# Nanobody substitutions against Shewanella hydrogenase maturation factor HypA

Target sequence: MHEFSIVEALLEQCERLAREQGAIGVTQVKVQLGEVSGVEPSLLATAFDGFKLGSLCERAELELEIVPLTLACNDCGASGPAHNRSMICPQCQGINTRTLTGEELLLARLELELPGDTSPLSAN

Starting nanobody, numbered sequentially along the chain: EVQLVESGGGLVQPGGSLRLSCTTSTSDLSNFLIGWYRQAPGKQRELVASIFGNGLEIYADSMKGRFTISRDNARNTVFLEMNNLTTEDTAVYYCNALRYSGRRIIGDYWGQGTQVTVSS

Predicted structure:
Amino acid sequence: MHEFSIVEALLEQCERLAREQGAIGVTQVKVQLGEVSGVEPSLLATAFDGFKLGSLCERAELELEIVPLTLACNDCGASGPAHNRSMICPQCQGINTRTLTGEELLLARLELELPGDTSPLSAN
Amino acid sequence: EVQLVESGGGLVQPGGSLRLSCTTSTSDLSNFLIGWYRQAPGKQRELVASIFGNGLEIYADSMKGRFTISRDNARNTVFLEMNNLTTEDTAVYYCNALRYSGRRIIGDYWGQGTQVTVSS
């Protein structure tokens, strides 16, 4: 259900952007998905494959790029990959950290099928 | 008013590479979709690639993954990397910027174009 709502929003965004460019279809959708986003990649992909039918995205392939958790330490200034998805600084073992990456859910790329006669928006 | 200056065009052999640059007069690209269109002789202008201020990239699928768009916010510049060029890529390449307020387009700006010629 969570993944279904995400896919509905994603497809709406992809179709809107494709229509703005005069596209007749979307052929690839790339999403950056953080490893601690709370979104299950296989469920997201399954939902995408079901919900894309009958839309401009019907023939689109979903590409998921998993983004690892990385942290910055507010105490010692170190930054880098988290160990075992822990919010503990890998340098000083402190708990005063913030997330740099790993929570993403971002549309990163679209590839569009365009008619042979594409003008930006309309003829001026 | 936003002004766009293209550079990097020229003559290249088939299989070669070029990098086009589009430098903008604005330092804040956050509400812009900036990208590249091309027009070959006797053909209509077509989308190549565009990039939003948030980093979302949009490509015409007909370029077959040979082109990559990117930006350098410190230099207010959008780049188009063109690889494995063929004679079919010969065209004038134009930078375009669309300015948004929310979902509304409130500005539409064009550069003067840069010629790319692919010839052996």
């Amino acid at each position: 259900m969570h993944e279904f709502s995400i896919v509905e929003a994603l497809l709406e965004q992809c179709e809107r952007l494709a229509r703005e460019q005069g596209a007749i279809g979307v052929t690839q959708v790339k999403v950056q998905l953080g490893e601690v986003s709370g979104v299950e990649p296989s469920l997201l992909a399954t939902a995408f494959d079901g919900f894309k039918l009958g839309s401009l995205c019907e023939r689109a392939e979903l590409e998921l790029e998993i983004v690892p958790l990385t942290l910055a330490c507010n105490d010692c200034g170190a930054s880098g990959p988290a160990h075992n998805r822990s919010m503990i600084c890998p340098q000083c073992q402190g708990i005063n950290t913030r997330t740099l990456t790993g929570e993403e859910l971002l549309l990163a790329r679209l590839e569009l099928e365009l008619p042979g006669d594409t003008s930006p928006l309309s003829a001026n | 008013e936003v002004q766009l200056v293209e550079s990097g065009g020229g003559l290249v052999q088939p299989g070669g590479s070029l990098r086009l640059s589009c430098t903008t007069s604005t330092s804040d690209l956050s509400n812009f979709l900036i990208g590249w269109y091309r027009q070959a002789p006797g053909k209509q202008r077509e989308l190549v690639a565009s990039i939003f201020g948030n980093g979302l990239e949009i490509y015409a699928d007909s370029m077959k993954g040979r082109f990559t768009i990117s930006r350098d916010n410190a230099r207010n510049t959008v780049f188009l990397e063109m690889n494995n060029l063929t004679t079919e890529d010969t065209a004038v390449y134009y930078c375009n910027a669309l300015r948004y307020s929310g979902r509304r387009i409130i500005g539409d700006y064009w550069g003067q174009g840069t010629q790319v010629t692919v010839s052996s």

All structures and binding outcomes here are computational predictions, and none has been measured.

## p.Ile106Thr

The p.Ile106Thr mutant is predicted to bind far worse than the starting design, which is the first incumbent. Ile106, in the nanobody's CDR3, has no persistent contact with HypA, yet with the smaller, more polar threonine the complex cannot be modelled reliably. The contacts do not explain this, although isoleucine may support the loop's shape.

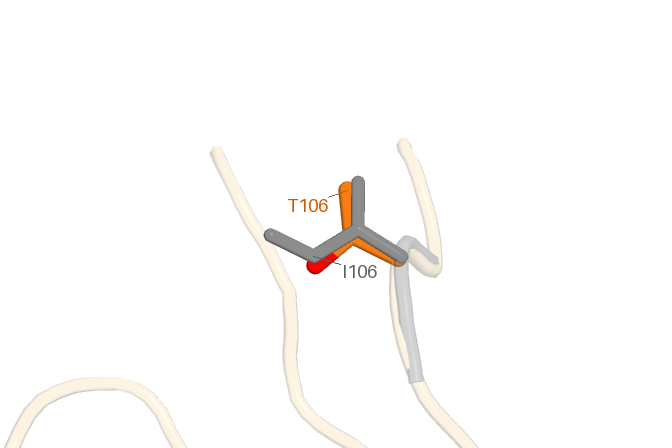
Close-up of p.Ile106Thr laid onto the incumbent's pose, with the old side chain gray, the new one orange and no target residue (blue in these close-ups) near enough to draw. Each close-up shows one of several predicted models, with close polar atoms joined by dashes; some don't hold up in repeat predictions, and the text doesn't count them.

## p.Arg103Thr

Predicted binding is also much worse with p.Arg103Thr. In the incumbent, this CDR3 arginine rests against Arg16 on a HypA helix, bringing two positive charges together. Threonine removes the like charge, but the mutant has no dependable binding mode. Relieving that apparent repulsion is evidently not enough.

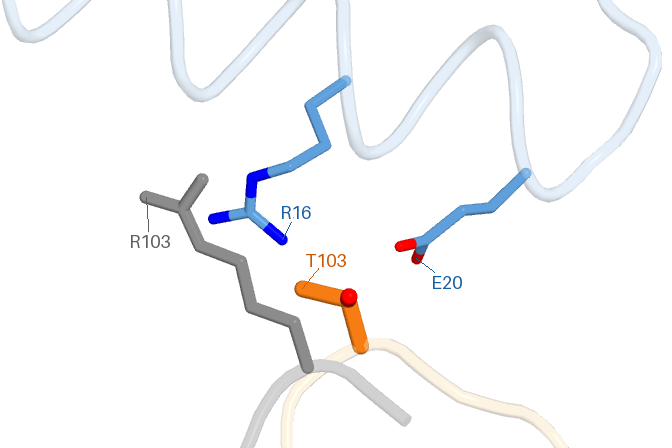
Close-up of p.Arg103Thr with target residues Arg16 and Glu20.

## p.Ile58Leu

With p.Ile58Leu, the nanobody is predicted to bind far worse. Ile58 in CDR2 lies against Leu112 of a HypA strand. The mutant docks differently, with Leu58 meeting the target's Phe4, Leu43, Thr46 and Ala47. Since the two side chains are hydrophobic isomers, the original site probably depends on isoleucine's shape, including the β-branching that suits an extended backbone.

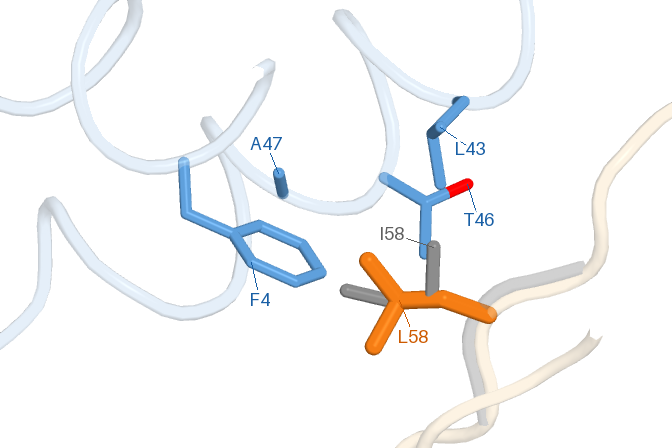
Close-up of p.Ile58Leu with target residues Phe4, Leu43, Thr46 and Ala47, the old binder laid onto the new pose.

## p.Arg103Gln

The p.Arg103Gln substitution is predicted to make binding much worse. Glutamine offers a fairly long, neutral, polar side chain where arginine touches HypA Arg16, but no credible pose emerges. The incumbent's contacts do not show why such a mild replacement costs so much.

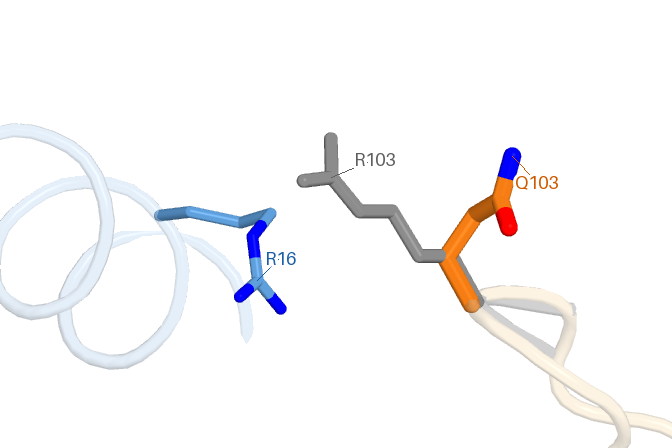
Close-up of p.Arg103Gln laid onto the incumbent's pose, with target residue Arg16.

## p.Glu57Leu

The p.Glu57Leu mutant is predicted to bind worse than the incumbent. Glu57 in CDR2 forms backbone hydrogen bonds with HypA Ala108 and Leu110, pairing with the target's strand, while its carboxylate makes a salt bridge to Arg109. In the mutant the nanobody shifts, and Leu57 only grazes the target's Thr46. Leucine can make the same backbone bonds in principle, so the missing charge is the likelier cause.

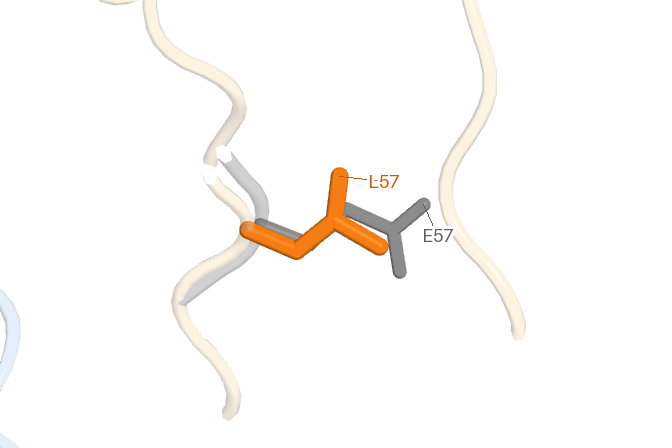
Close-up of p.Glu57Leu, the old binder laid onto the new pose, with no target residue near enough to draw.

## p.Tyr59Ser

A large drop in predicted binding follows p.Tyr59Ser. Tyr59 continues the CDR2 strand pairing through backbone hydrogen bonds to HypA Leu110 and Leu112, and it leans on Arg109. With serine, the nanobody's placement becomes uncertain. A broad aromatic ring makes a good surface for an arginine, and serine is probably too small to supply that support.

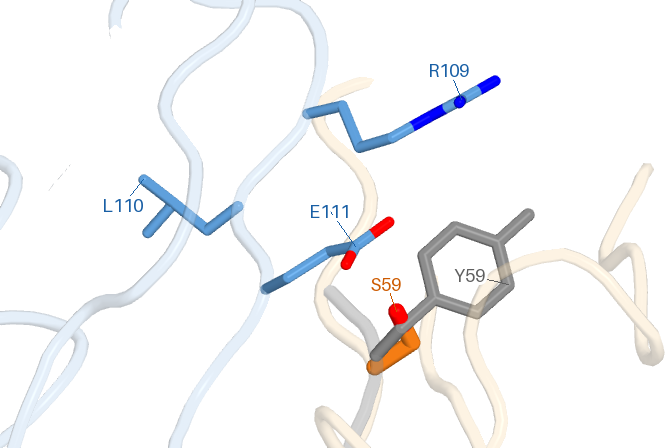
Close-up of p.Tyr59Ser laid onto the incumbent's pose, with target residues Arg109, Leu110 and Glu111.

## p.Arg103Ile

Carrying p.Arg103Ile, the nanobody is predicted to bind far worse. A branched hydrocarbon replaces the arginine beside HypA Arg16, and again no reliable complex results. Polar and nonpolar replacements have now both removed the like charge at a heavy cost, so charge repulsion alone is a poor guide to this position.

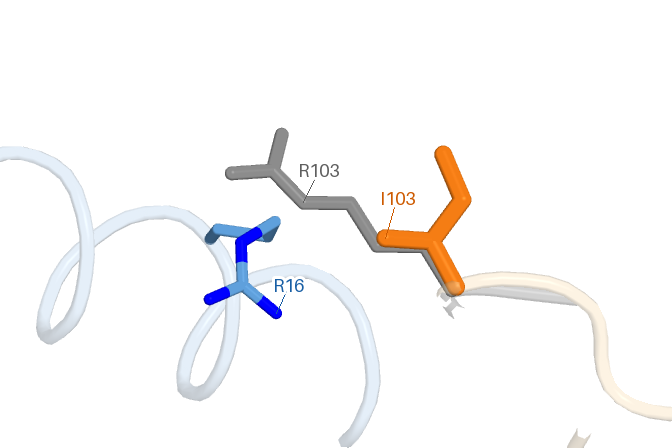
Close-up of p.Arg103Ile laid onto the incumbent's pose, with target residue Arg16.

## p.Glu57Tyr

For p.Glu57Tyr, the prediction is much worse binding. The salt bridge to HypA Arg109 and the backbone bonds to Ala108 and Leu110 give way to a different pose, in which Tyr57 just brushes the target's Thr46. Leucine leads to a similar displacement, suggesting that the acidic side chain helps hold CDR2 in register with the target strand.

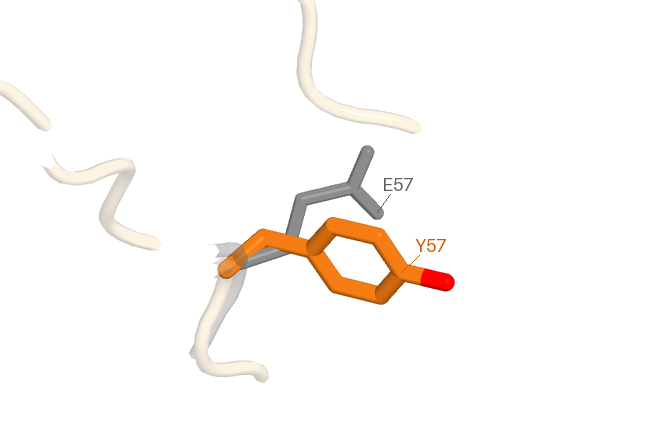
Close-up of p.Glu57Tyr, the old binder laid onto the new pose, with no target residue near enough to draw.

## p.Arg103Tyr

The p.Arg103Tyr mutant is predicted to bind about as well as the incumbent. It adopts another pose, in which Tyr103 sits among HypA Leu11, Glu12, Glu15, Phe51 and Ser55 and hydrogen-bonds to Glu15, instead of touching Arg16. That mixed surface plausibly suits a ring with a polar tip, but the result says little about tyrosine's fit in the original pose. The starting design remains the incumbent.

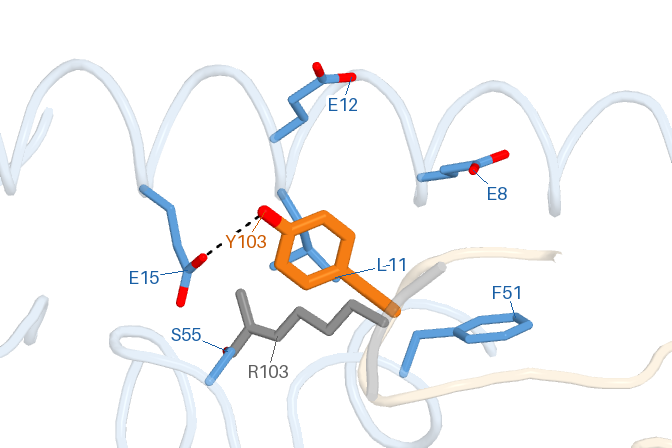
Close-up of p.Arg103Tyr with target residues Glu8, Leu11, Glu12, Glu15, Phe51 and Ser55, the old binder laid onto the new pose.

## p.Phe52Leu

With p.Phe52Leu, the nanobody is predicted to bind better. Both side chains at this CDR2 position contact Leu17 on the HypA helix. The gains appear in CDR3, where Tyr100 now hydrogen-bonds to the target's Glu20 and Arg103 forms a salt bridge with its Glu12. The smaller leucine may keep the hydrophobic contact while letting CDR3 settle against the helix. This mutant becomes the incumbent, and Leu52 is carried forward.

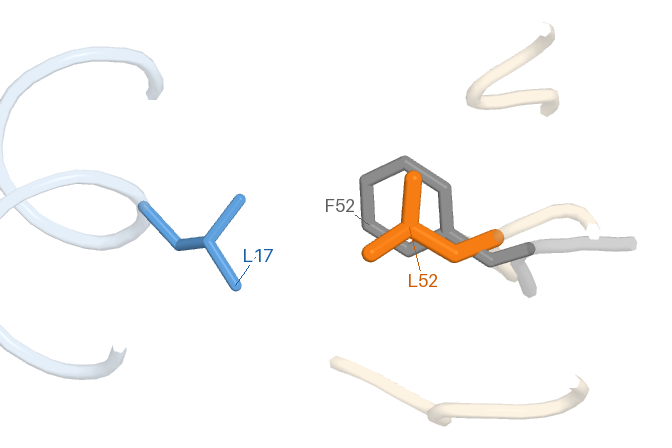
Close-up of p.Phe52Leu with target residue Leu17.

## p.Leu56Pro

Against the new incumbent, p.Leu56Pro is predicted to bind far worse. Leu56 in CDR2 covers Leu107, Ala108 and Arg109 of the HypA strand, whereas proline keeps the first two contacts and loses Arg109. Its shorter reach may be responsible, and its ring could also constrain the backbone just before the strand-pairing Glu57.

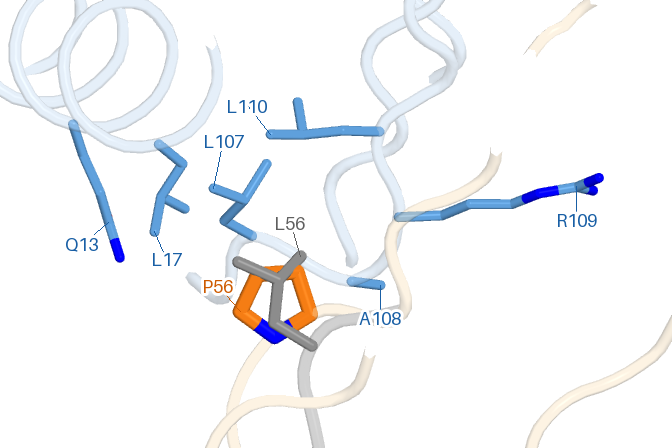
Close-up of p.Leu56Pro with target residues Gln13, Leu17, Leu107, Ala108, Arg109 and Leu110.

## p.Tyr100Phe

Predicted binding becomes much worse with p.Tyr100Phe. The incumbent's CDR3 tyrosine both lies against HypA Glu20 and hydrogen-bonds to it. Phenylalanine keeps the packing but lacks the hydroxyl, and the bond disappears. As the residues differ only in that group, the result suggests that Glu20 needs a polar partner.

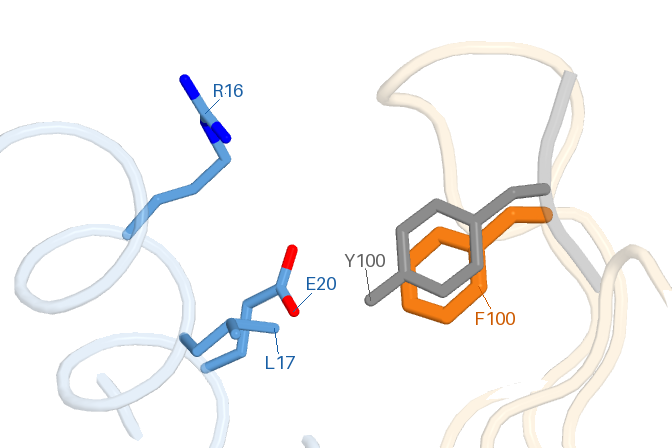
Close-up of p.Tyr100Phe with target residues Arg16, Leu17 and Glu20.

## p.Tyr100Arg

The p.Tyr100Arg substitution leaves predicted binding essentially unchanged. Arginine replaces tyrosine's hydrogen bond to HypA Glu20 with a salt bridge, but also brings a positive charge near the target's Arg16. The attraction and repulsion may offset each other. Together with the phenylalanine result, this supports the value of a side chain that can bond to Glu20. The incumbent keeps Tyr100.

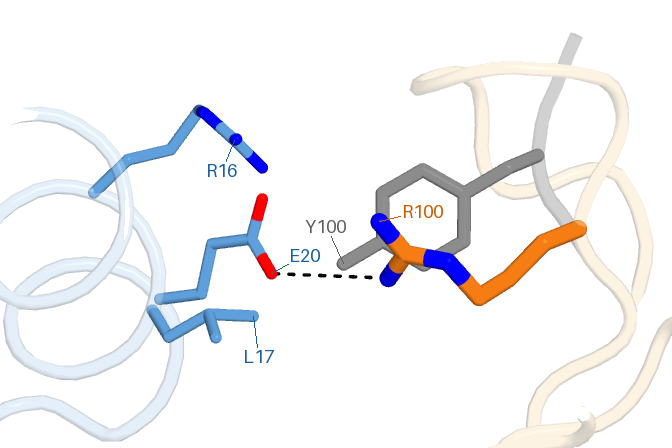
Close-up of p.Tyr100Arg with target residues Arg16, Leu17 and Glu20.

## p.Ile58Trp

The p.Ile58Trp mutant is predicted to bind far worse. Where isoleucine fits against HypA Leu112, tryptophan introduces a much larger ring system, and no trustworthy pose is found. Crowding is plausible, but leucine is also poorly tolerated, so the broader inference is that this site selects for shape as well as hydrophobicity.

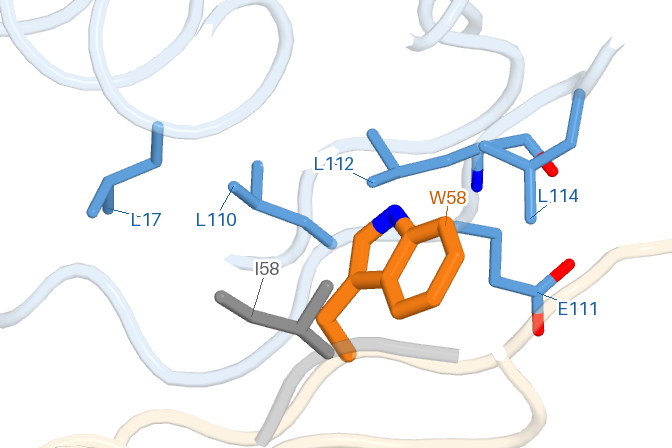
Close-up of p.Ile58Trp laid onto the incumbent's pose, with target residues Leu17, Leu110, Glu111, Leu112 and Leu114.

## p.Arg103Asn

Better binding is predicted for p.Arg103Asn, which becomes the incumbent. Asparagine stays against HypA Arg16 without the like charge, although it gives up the salt bridge to Glu12. Elsewhere, the nanobody's framework Asp61 loses packing against the target's Leu112 and Glu113 and comes near the similarly charged Glu111, changes that do not explain a gain.

Reduced repulsion may help, but it cannot be the whole account, because threonine, glutamine and isoleucine are also neutral. Those mutants carry Phe52, whereas this one carries Leu52, so the difference could reflect asparagine's compact amide, the altered background or both.

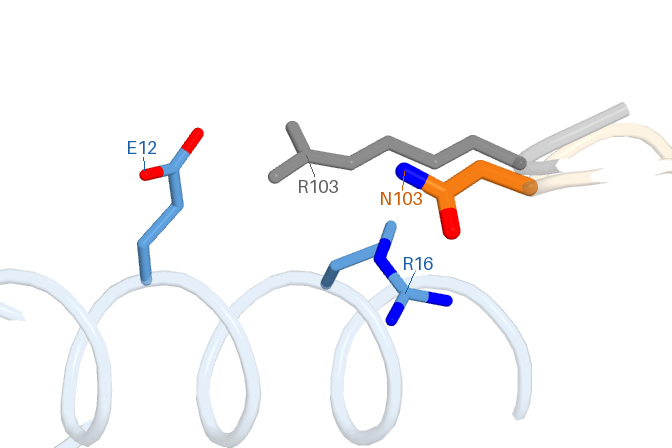
Close-up of p.Arg103Asn with target residues Glu12 and Arg16.

## Final design: p.Phe52Leu + p.Arg103Asn

The best design overall combines p.Phe52Leu + p.Arg103Asn. It is predicted to bind far better than the starting nanobody, and its interface is modelled with confidence.

Final sequence: EVQLVESGGGLVQPGGSLRLSCTTSTSDLSNFLIGWYRQAPGKQRELVASILGNGLEIYADSMKGRFTISRDNARNTVFLEMNNLTTEDTAVYYCNALRYSGNRIIGDYWGQGTQVTVSS

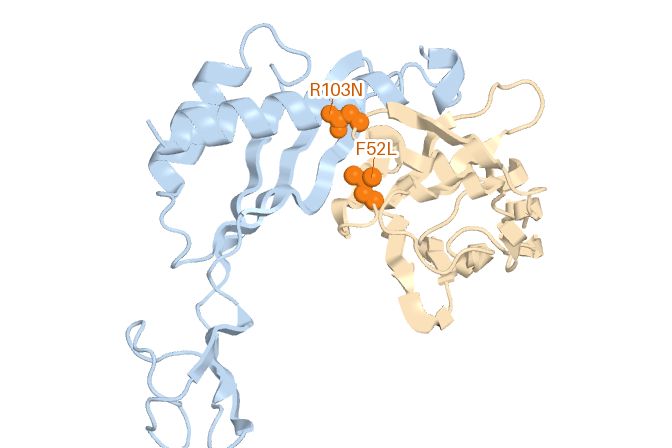
The whole final complex, with HypA pale blue, the nanobody pale orange and the side chains that differ from the start shown as orange spheres.

## What HypA wants from a binder

The predictions favor a CDR2 that pairs with the HypA strand, with backbone hydrogen bonds from nanobody Glu57, Tyr59 and the adjoining framework Asp61 to target Ala108, Leu110 and Leu112. Along this stretch of the binder, they favor leucine's reach at 56, and an acid at 57 and an aromatic ring at 59 to engage the target's Arg109. Position 58 prefers isoleucine, which in the final model fits against HypA Leu17, Leu110 and Leu112.

On the target helix, the predictions favor leucine over phenylalanine at binder position 52 against Leu17, and a hydrogen-bond donor or cation at 100 facing Glu20. With Leu52 present, they favor asparagine over arginine at 103, beside HypA Arg16.

Other contacts complete the modelled interface but are untested by substitution. Nanobody Tyr37 and Leu47 meet HypA Gln21, with Leu47 also touching Leu114. Nanobody Gln44, Arg45, Leu98, Asp108 and Trp110 engage the target's C-terminal segment between Asp117 and Leu121.

The predictions argue against proline at binder position 56, losing the charge at 57, reshaping 58, shrinking 59 or leaving 100 without a polar group. They also caution against assuming that any neutral residue suits 103, or that a residue without steady target contacts, such as the nanobody's Ile106, is free to change.